Interviewer: The target is the carrier domain of phenolphthiocerol synthesis polyketide synthase type I Pks15/1 from Mycobacterium bovis.

Target sequence: ELLVGLVCLQAAAVLGRPSAEDVDPDTEFGDLGFDSLTAVELRNRLKTATGLTLPPTVIFDHPTPTAVAEYVAQQM

Starting nanobody, numbered sequentially along the chain: QLQLVESGGGLVQAGGSLRLSCTASGSTRIAGWFRQGPGKEREFVAVIVVRRGATYYVDSVKGRFTISRDNAKNTLYLQMNSLKSEDTAVYYCAARSPSPDDHREYWGKGTRVTVSS

Modelled complex:
């Protein structure tokens, strides 16, 4: 849950939404309004927040906030 | 195993302040606070990534709450200022161990904060 919270915060920031509460963690990023550019921005924000090396495809390979959080948790 | 114990909850008037503490039995890699209000699901409040010291907050508490950590005491803090009745909840500390073999998320039992108007 810690990392789901972090991912939703970063996704809200990328989308210009006021709150992480507006990001459903089980909705696919495409349905949340992400495109190729915003997916790269989210990956970069998560790289900065966690200090991890993340594949450039991570948002495509793990297409929900929950899935990305699970992947990031395994890397930390 | 990582054990977490919260303290510092209590009754406070709106506009007031409280500081919550969470003492861990060992080092943590990432730690944060959640809260559960009456009749609500538990919600994310704040997180600190210990190695980098980076902090992140849900927008409803941004500017009012500060998460911090005392590395010497393995203690996480949540300074809560300008409290509102909406902040009434049981506050939970959560953390992950720095051990590469331990992927568990550990939780305290919670500390109650009641904000009266």
């Amino acid at each position: 849950e810690l990392l789901v919270g972090l991912v939703c915060l970063q996704a809200a920031a990328v989308l210009g939404r006021p709150s992480a509460e507006d990001v459903d963690p089980d909705t696919e990023f495409g349905d949340l309004g992400f495109d190729s550019l915003t997916a790269v921005e989210l990956r970069n924000r998560l790289k900065t927040a966690t200090g991890l090396t993340l594949p450039p495809t991570v948002i495509f390979d793990h297409p929900t906030p929950t899935a990305v959080a699970e992947y990031v948790a395994q890397q930390m | 195993q990582l054990q977490l114990v919260e303290s510092g909850g209590g009754l406070v008037q709106a506009g007031g302040s409280l500081r919550l503490s969470c003492t861990a039995s060992g080092s943590t890699r990432i730690a944060g606070w959640f809260r559960q209000g009456p009749g609500k699901e538990r919600e994310f409040v704040a997180v600190i990534v210990v190695r980098r010291g980076a902090t992140y907050y849900v927008d409803s508490v941004k500017g009012r709450f500060t998460i911090s950590r005392d590395n010497a005491k393995n203690t996480l803090y949540l300074q809560m200022n300008s409290l509102k009745s909406e902040d009434t909840a049981v506050y939970y500390c959560a953390a992950r161990s720095p051990s590469p073999d331990d992927h568990r998320e550990y939780w305290g039992k919670g500390t109650r904060v009641t904000v009266s108007s």

Designer: All structures and binding effects here are computed predictions, not measurements.

Interviewer: Is the Val49Ile candidate worth pursuing for binding?

Designer: Yes, it is predicted to bind better, and it becomes the baseline. Binder Val49 only grazes target Ala49 and Met76, whereas isoleucine rests against target Thr50 and Met76. Binder Ile30 also gains contacts with target Leu2, Ala73 and Met76. The extra carbon probably fills a gap and helps the hydrophobic surfaces settle together.

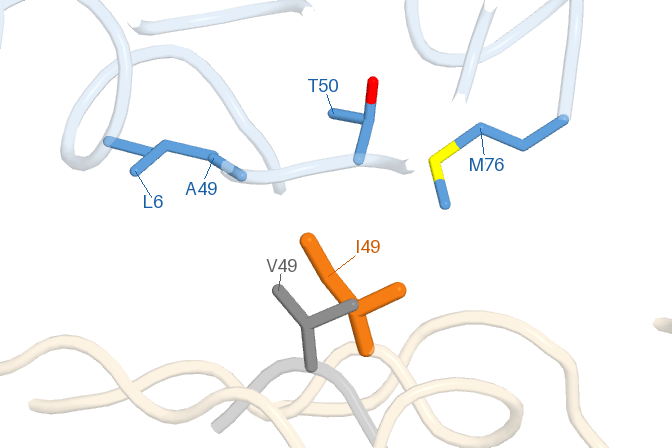
Val49Ile, with the old side chain in gray, the new one in orange, and target Leu6, Ala49, Thr50 and Met76 in blue. The close-ups each come from a single predicted structure, whose polar contacts are dashed; some don't hold up in repeat predictions, and the text doesn't count them.

Interviewer: Does Ile49His+His103Tyr lose or gain affinity relative to the baseline?

Designer: It loses a great deal of predicted affinity. In the baseline, binder Ile49 meets target Thr50 and Met76, and binder His103 meets target Gln74. The candidate has no reliable bound arrangement. A polar histidine may suit the methionine poorly, but either substitution could be responsible.

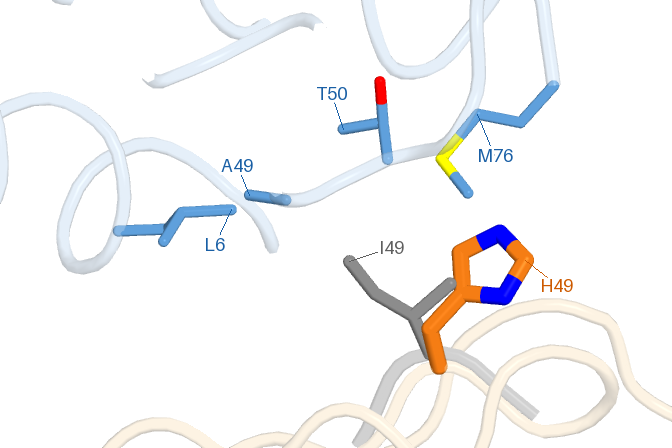
Ile49His overlaid on the baseline pose, near target Leu6, Ala49, Thr50 and Met76.

Interviewer: How do you rate Val47Leu+Tyr56Arg as a modification?

Designer: Most likely very harmful to predicted binding. Binder Val47 lightly brushes target Leu2 and Leu3, while binder Tyr56 lies against target Leu6 and Ala49. The candidate cannot be placed with confidence. Trading an aromatic ring for a charge beside nonpolar residues is a plausible cost, though the larger leucine may contribute.

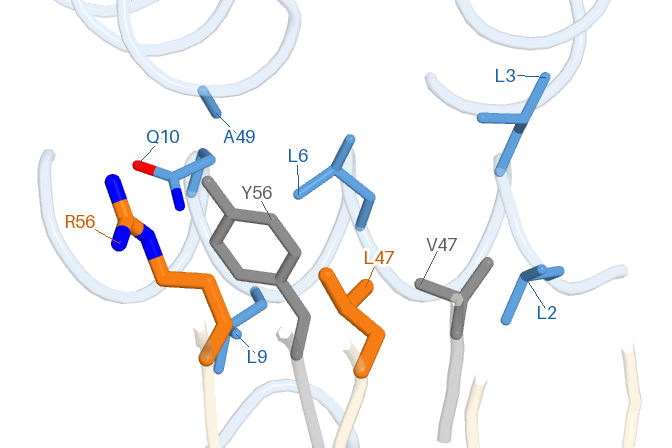
Val47Leu+Tyr56Arg with target Leu2, Leu3, Leu6, Leu9, Gln10 and Ala49.

Interviewer: Is Tyr56Lys predicted to strengthen or weaken binding?

Designer: It is predicted to weaken it greatly, and this time the substitution stands alone. With tyrosine no longer covering target Leu6 and Ala49, no dependable pose emerges. I infer that this patch prefers a broad ring to a flexible, charged chain.

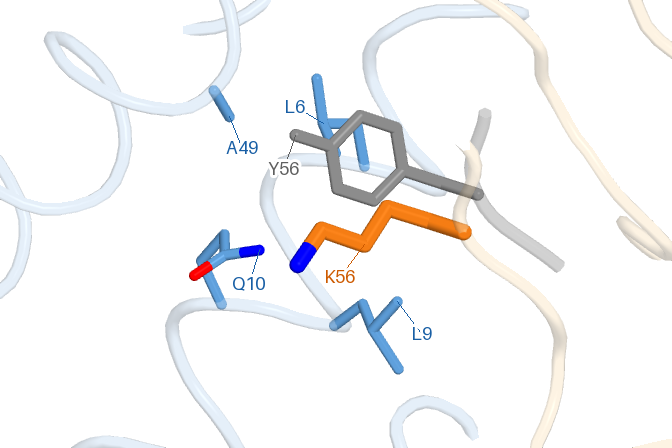
Tyr56Lys with target Leu6, Leu9, Gln10 and Ala49.

Interviewer: Is binding diminished in the Arg52Lys candidate?

Designer: No, predicted binding is about the same, so the baseline stays. Binder Arg52 lies along target Thr50 and Gly51. Lysine keeps the Thr50 contact, drops Gly51 and hydrogen-bonds to the backbone of target Thr48. Exchanging these long, positive side chains looks like an even trade.

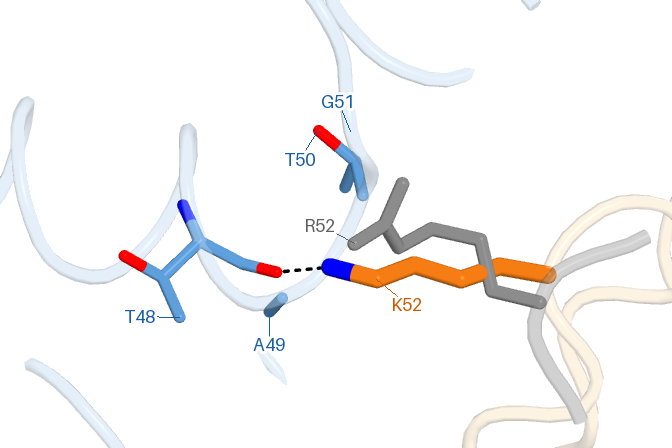
Arg52Lys beside target Thr48, Ala49, Thr50 and Gly51.

Interviewer: Does Glu105Asp disrupt association with the target?

Designer: No, modelled association is essentially unaffected, and the substitution is not adopted. Binder Glu105 hydrogen-bonds to the backbone of target Glu1 and Leu2, but sits near the like charges of target Glu1 and Glu70. The shorter aspartate keeps the Glu1 bond and leaves Glu70's vicinity. Binder Phe34 loses contact with target Glu1, as do binder Ala94 and Arg96 with target Leu2. Reduced repulsion may offset those losses.

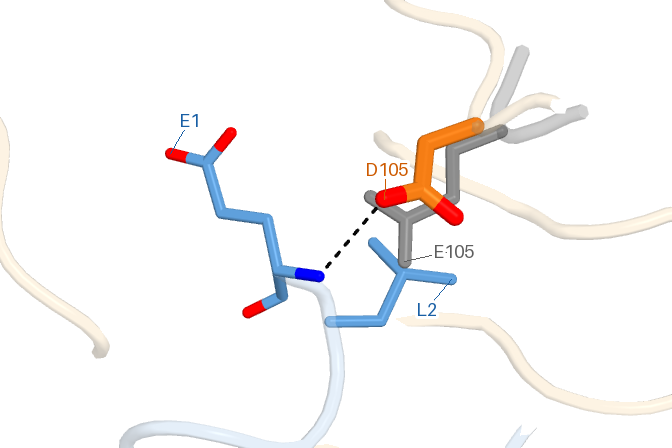
Glu105Asp beside target Glu1 and Leu2.

Interviewer: Is Gly32Ile+Ala54Tyr worth pursuing?

Designer: No, it is predicted to bind far worse. Binder Gly32 and Ala54 sit just within reach of target Leu2 and Ala49, respectively. Enlarging both leaves no convincing complex. One or both sites may lack room, since a light contact need not mean there is a cavity to fill.

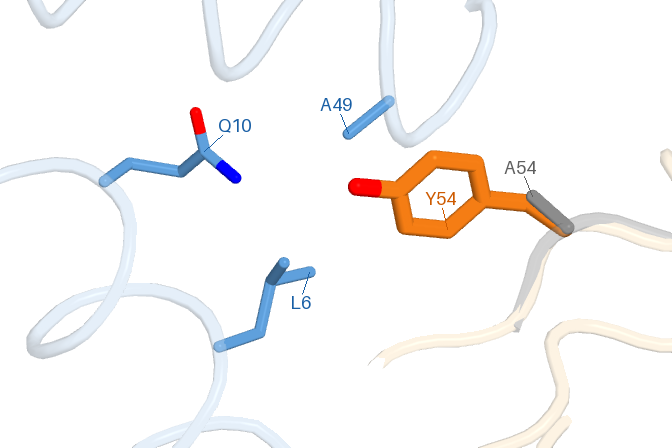
Ala54Tyr overlaid on the baseline pose, near target Leu6, Gln10 and Ala49.

Interviewer: Does Ile30Leu gain or lose affinity?

Designer: Neither, by prediction, so isoleucine stays. Binder Ile30 touches target Leu2, Leu3, Ala73 and Met76. Leucine retains only Leu2 and Leu3, and binder Arg96 also loses its contact with target Leu2. A similarly sized hydrophobic group against those leucines is apparently enough.

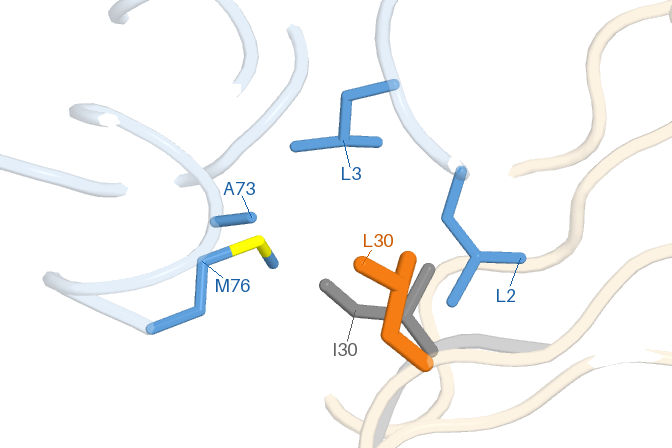
Ile30Leu among target Leu2, Leu3, Ala73 and Met76.

Interviewer: Rate Val47Gly+His103Leu for its effect on binding.

Designer: Most likely harmful, according to the prediction. Binder position 47 gives up its faint contact with target Leu2 and Leu3, and position 103 lets go of target Gln74. Binder Tyr56 shifts from target Ala49 toward Gly5, Leu9 and a hydrogen bond with the Leu2 backbone, while binder Ile30 loses target Ala73 and Met76. The interface seems to rearrange without recovering what it sheds.

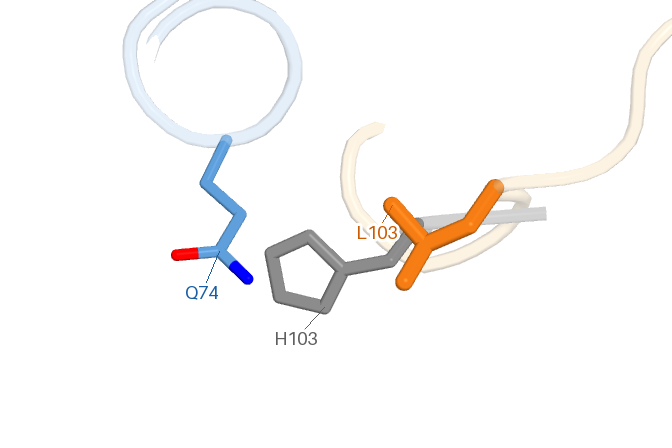
His103Leu beside target Gln74.

Interviewer: Should Arg29Ala+Val47Ser+His103Asn strengthen or weaken binding?

Designer: It is predicted to weaken it sharply. Binder Arg29 leans on target Met76 and hydrogen-bonds to its backbone, but alanine hardly reaches it. Binder Ser47 only skims target Leu2, and binder Asn103 has no steady partner in this candidate. Binder Ile30 again loses target Ala73 and Met76. The damage cannot be assigned to any one substitution.

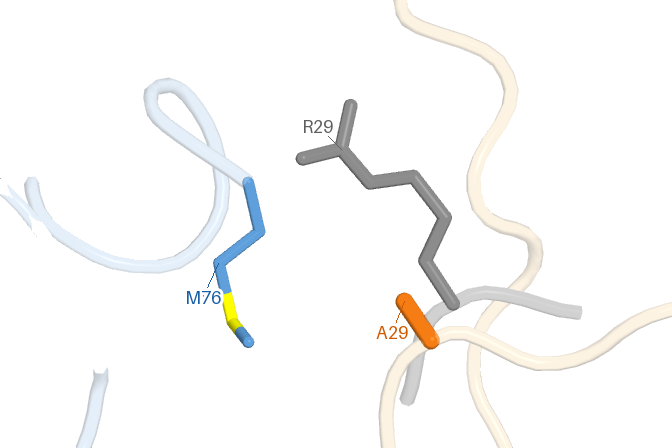
Arg29Ala beside target Met76.

Interviewer: Is binding diminished with Pro98Ser+Glu105Asp?

Designer: No, predicted binding is enhanced, and both substitutions enter the baseline. Neither proline nor serine at binder position 98 contacts the target steadily. Binder Asp105 still meets target Leu2, but here lacks the glutamate's backbone hydrogen bonds, so the contacts do not explain the gain. Since Glu105Asp alone is neutral, serine may help by relaxing the loop, by itself or together with aspartate.

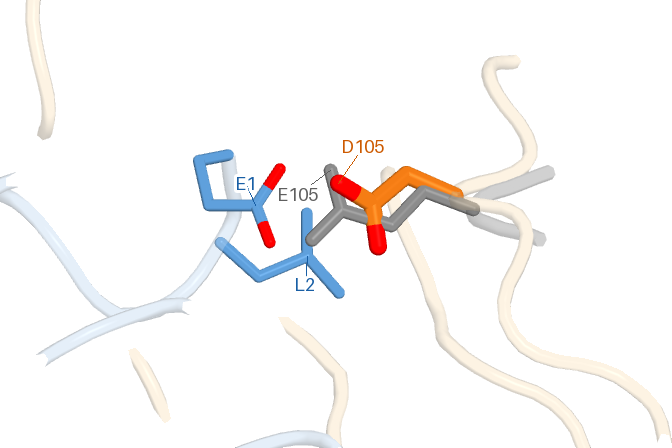
Glu105Asp with target Glu1 and Leu2.

Interviewer: Does Ala94Ile+Arg96His+Asp105Pro disrupt association?

Designer: Yes, modelled association is severely disrupted. In the baseline, binder Arg96 forms a salt bridge with target Glu70 and touches Ala73, while binder Asp105 and, faintly, Ala94 meet target Leu2. The candidate has no trustworthy pose. Lost charge pairing, added bulk and a constrained backbone are all possible causes.

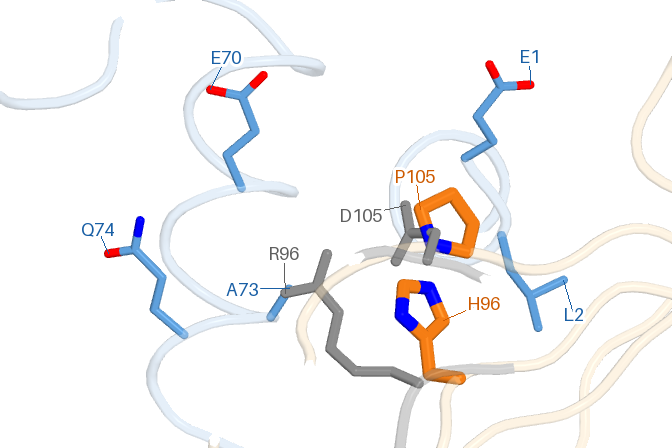
Arg96His+Asp105Pro with target Glu1, Leu2, Glu70, Ala73 and Gln74.

Interviewer: Is Val47Leu+Tyr56Leu+Asp105Phe worth taking further?

Designer: No, it is expected to bind far worse. Between them, the original binder residues face target Leu2, Leu3, Leu6 and Ala49, and their replacements yield no well-defined complex. All the new side chains are hydrophobic, which suggests that a greasy surface also demands the right shape.

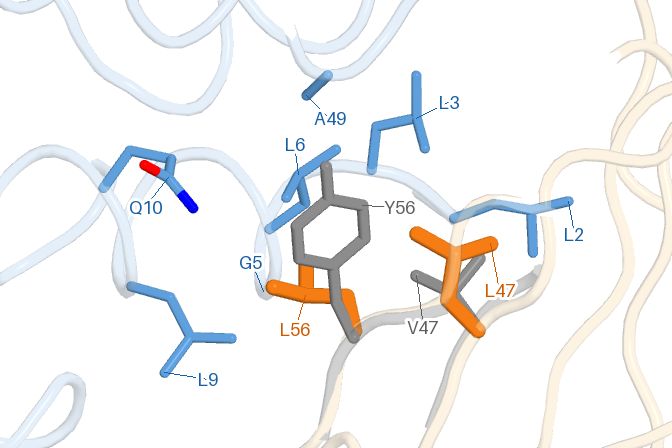
Val47Leu+Tyr56Leu overlaid on the baseline pose, near target Leu2, Leu3, Leu6, Leu9 and Ala49.

Interviewer: Does Arg51Asp+Asp105Tyr lose or gain affinity?

Designer: It loses heavily in predicted affinity. Binder Arg51 only grazes target Gly51 and Leu52, and binder Asp105 rests on target Leu2 near Glu1. The candidate's placement is too uncertain to read new contacts. Either the charge reversal or a bulky ring beside target Leu2 could be the problem.

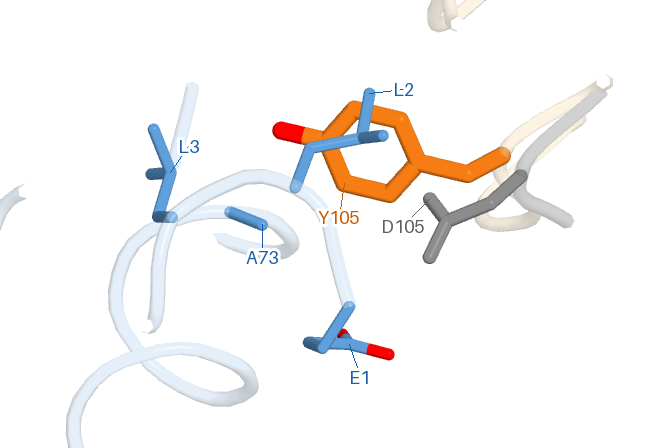
Asp105Tyr overlaid on the baseline pose, near target Glu1, Leu2, Leu3 and Ala73.

Interviewer: How does Arg52Thr rate?

Designer: Most likely beneficial for predicted binding, and it joins the baseline. Binder Arg52 at this stage hydrogen-bonds to the backbone of target Thr48 and touches Thr50 and Gly51. Threonine bonds instead to the backbone of target Ala49 and nestles against Ala49 and Thr50. Binder Trp107 also picks up target Glu1. Given the neutral lysine result, a short polar side chain may fit this helix end better than a long positive one.

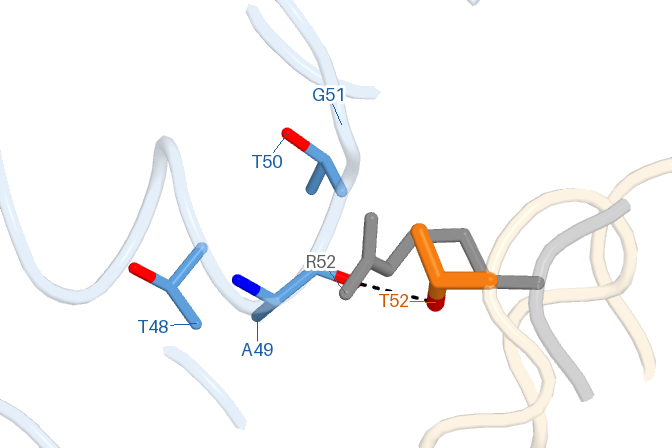
Arg52Thr beside target Thr48, Ala49, Thr50 and Gly51.

Interviewer: Is Asp105Pro alone predicted to strengthen or weaken binding?

Designer: It is predicted to weaken it greatly. In the current baseline, binder Asp105 hydrogen-bonds to the backbone of target Glu1 and presses against Leu2. Proline loses the bond and scarcely reaches Leu2, although binder Ala94 gains contact there. Removing a negative charge near target Glu1 and Glu70 does not compensate, perhaps because proline also restricts the binder's backbone.

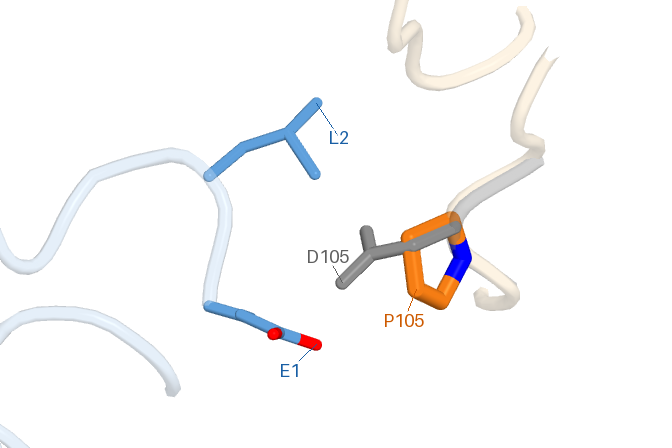
Asp105Pro beside target Glu1 and Leu2.

Interviewer: Is binding diminished in Val47Ile+Ile49Trp+Asp105Ser?

Designer: Yes, predicted binding is drastically diminished. Binder Val47 and Ile49 both contact target Leu6 by now, with Ile49 also on target Met76, while binder Asp105 holds the start of the target chain. No credible pose remains after the substitutions. Tryptophan may overfill a space that suits isoleucine, but its effect is not isolated.

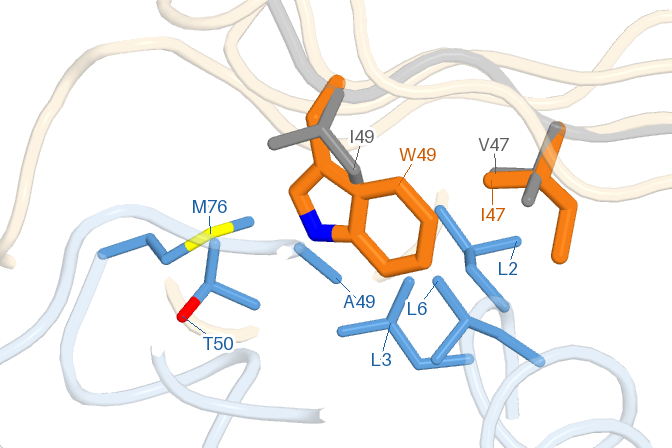
Val47Ile+Ile49Trp overlaid on the baseline pose, near target Leu2, Leu3, Leu6, Thr50 and Met76.

Interviewer: Does Ala54Ser+Ser99Arg+His103Asn disrupt association?

Designer: No, modelled association is promoted, and all three are carried forward. Binder Ser54 brushes target Thr48 as well as the Ala49 that alanine reaches. Binder position 99 still has no steady contact, and Asn103 meets target Gln74 as histidine does. Target Glu1 even loses its salt bridge to binder Arg42 and its contact with binder Trp107. The contacts leave this gain unexplained.

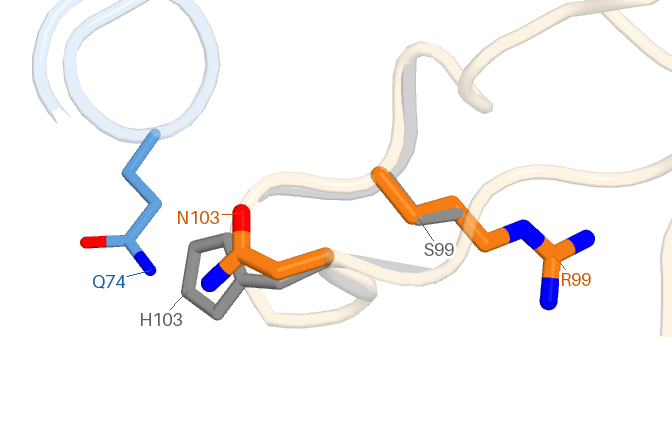
Ser99Arg+His103Asn with target Gln74.

Interviewer: Is Arg29Tyr+Ile30Arg worth pursuing?

Designer: No, it is predicted to bind far worse. Binder Arg29 lies against target Met76, and binder Ile30 sits among target Leu2, Leu3, Ala73 and Met76. The candidate finds no reliable placement. Burying arginine in that nonpolar cluster is a likely penalty, though the tyrosine may matter too.

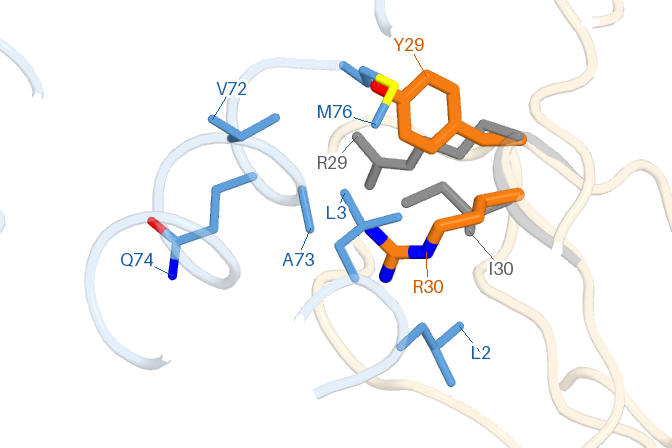
Arg29Tyr+Ile30Arg overlaid on the baseline pose, near target Leu2, Leu3, Ala73 and Met76.

Interviewer: Which design is best overall?

Designer: The one carrying Val49Ile+Arg52Thr+Ala54Ser+Pro98Ser+Ser99Arg+His103Asn+Glu105Asp. It is predicted to bind far better than the starting nanobody, with a confidently modelled interface.

Final sequence: QLQLVESGGGLVQAGGSLRLSCTASGSTRIAGWFRQGPGKEREFVAVIIVRTGSTYYVDSVKGRFTISRDNAKNTLYLQMNSLKSEDTAVYYCAARSSRPDDNRDYWGKGTRVTVSS

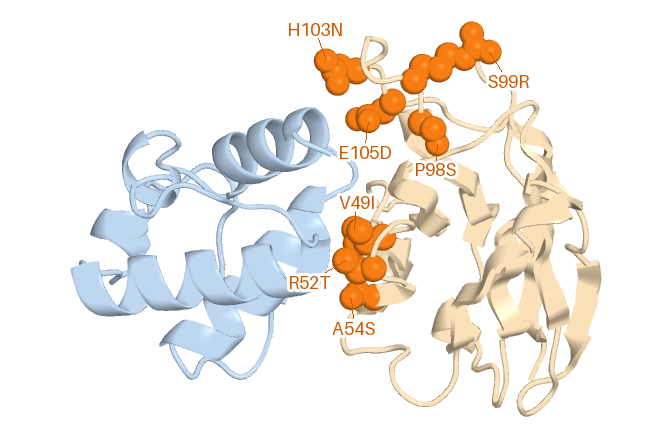
The whole final complex, with the target pale blue, the binder pale orange and side chains that differ from the start as orange spheres.

Interviewer: What does this target want from a binder?

Designer: The predictions favor closely fitted hydrophobic cover for target Leu2, Leu3, Leu6 and Met76. On the binder, that means isoleucine or leucine at 30, valine at 47, isoleucine at 49 and tyrosine at 56, although position 47 is only ever changed alongside others. Binder Phe34 and Trp107 add contact with target Leu2, and binder Phe44 covers target Gly5 and Leu9.

Around that core, they favor polar residues. Binder Thr52 and Arg51 hydrogen-bond to the backbone of target Ala49 and Thr50, respectively, and binder Asp59 bonds to target Ser19 and the Ala20 backbone. Aspartate or glutamate suits binder position 105 despite nearby negative charges. Binder Ser54, Ser98, Arg99 and Asn103 are supported only as parts of combinations.

The clearest things to avoid in the binder are lysine at 56 and proline at 105. With less certainty, because the substitutions come in groups, the predictions also disfavor a charge at 30, loss of arginine at 29, 51 or 96, and extra bulk at 32, 47, 54, 94 or 105, or beyond isoleucine at 49.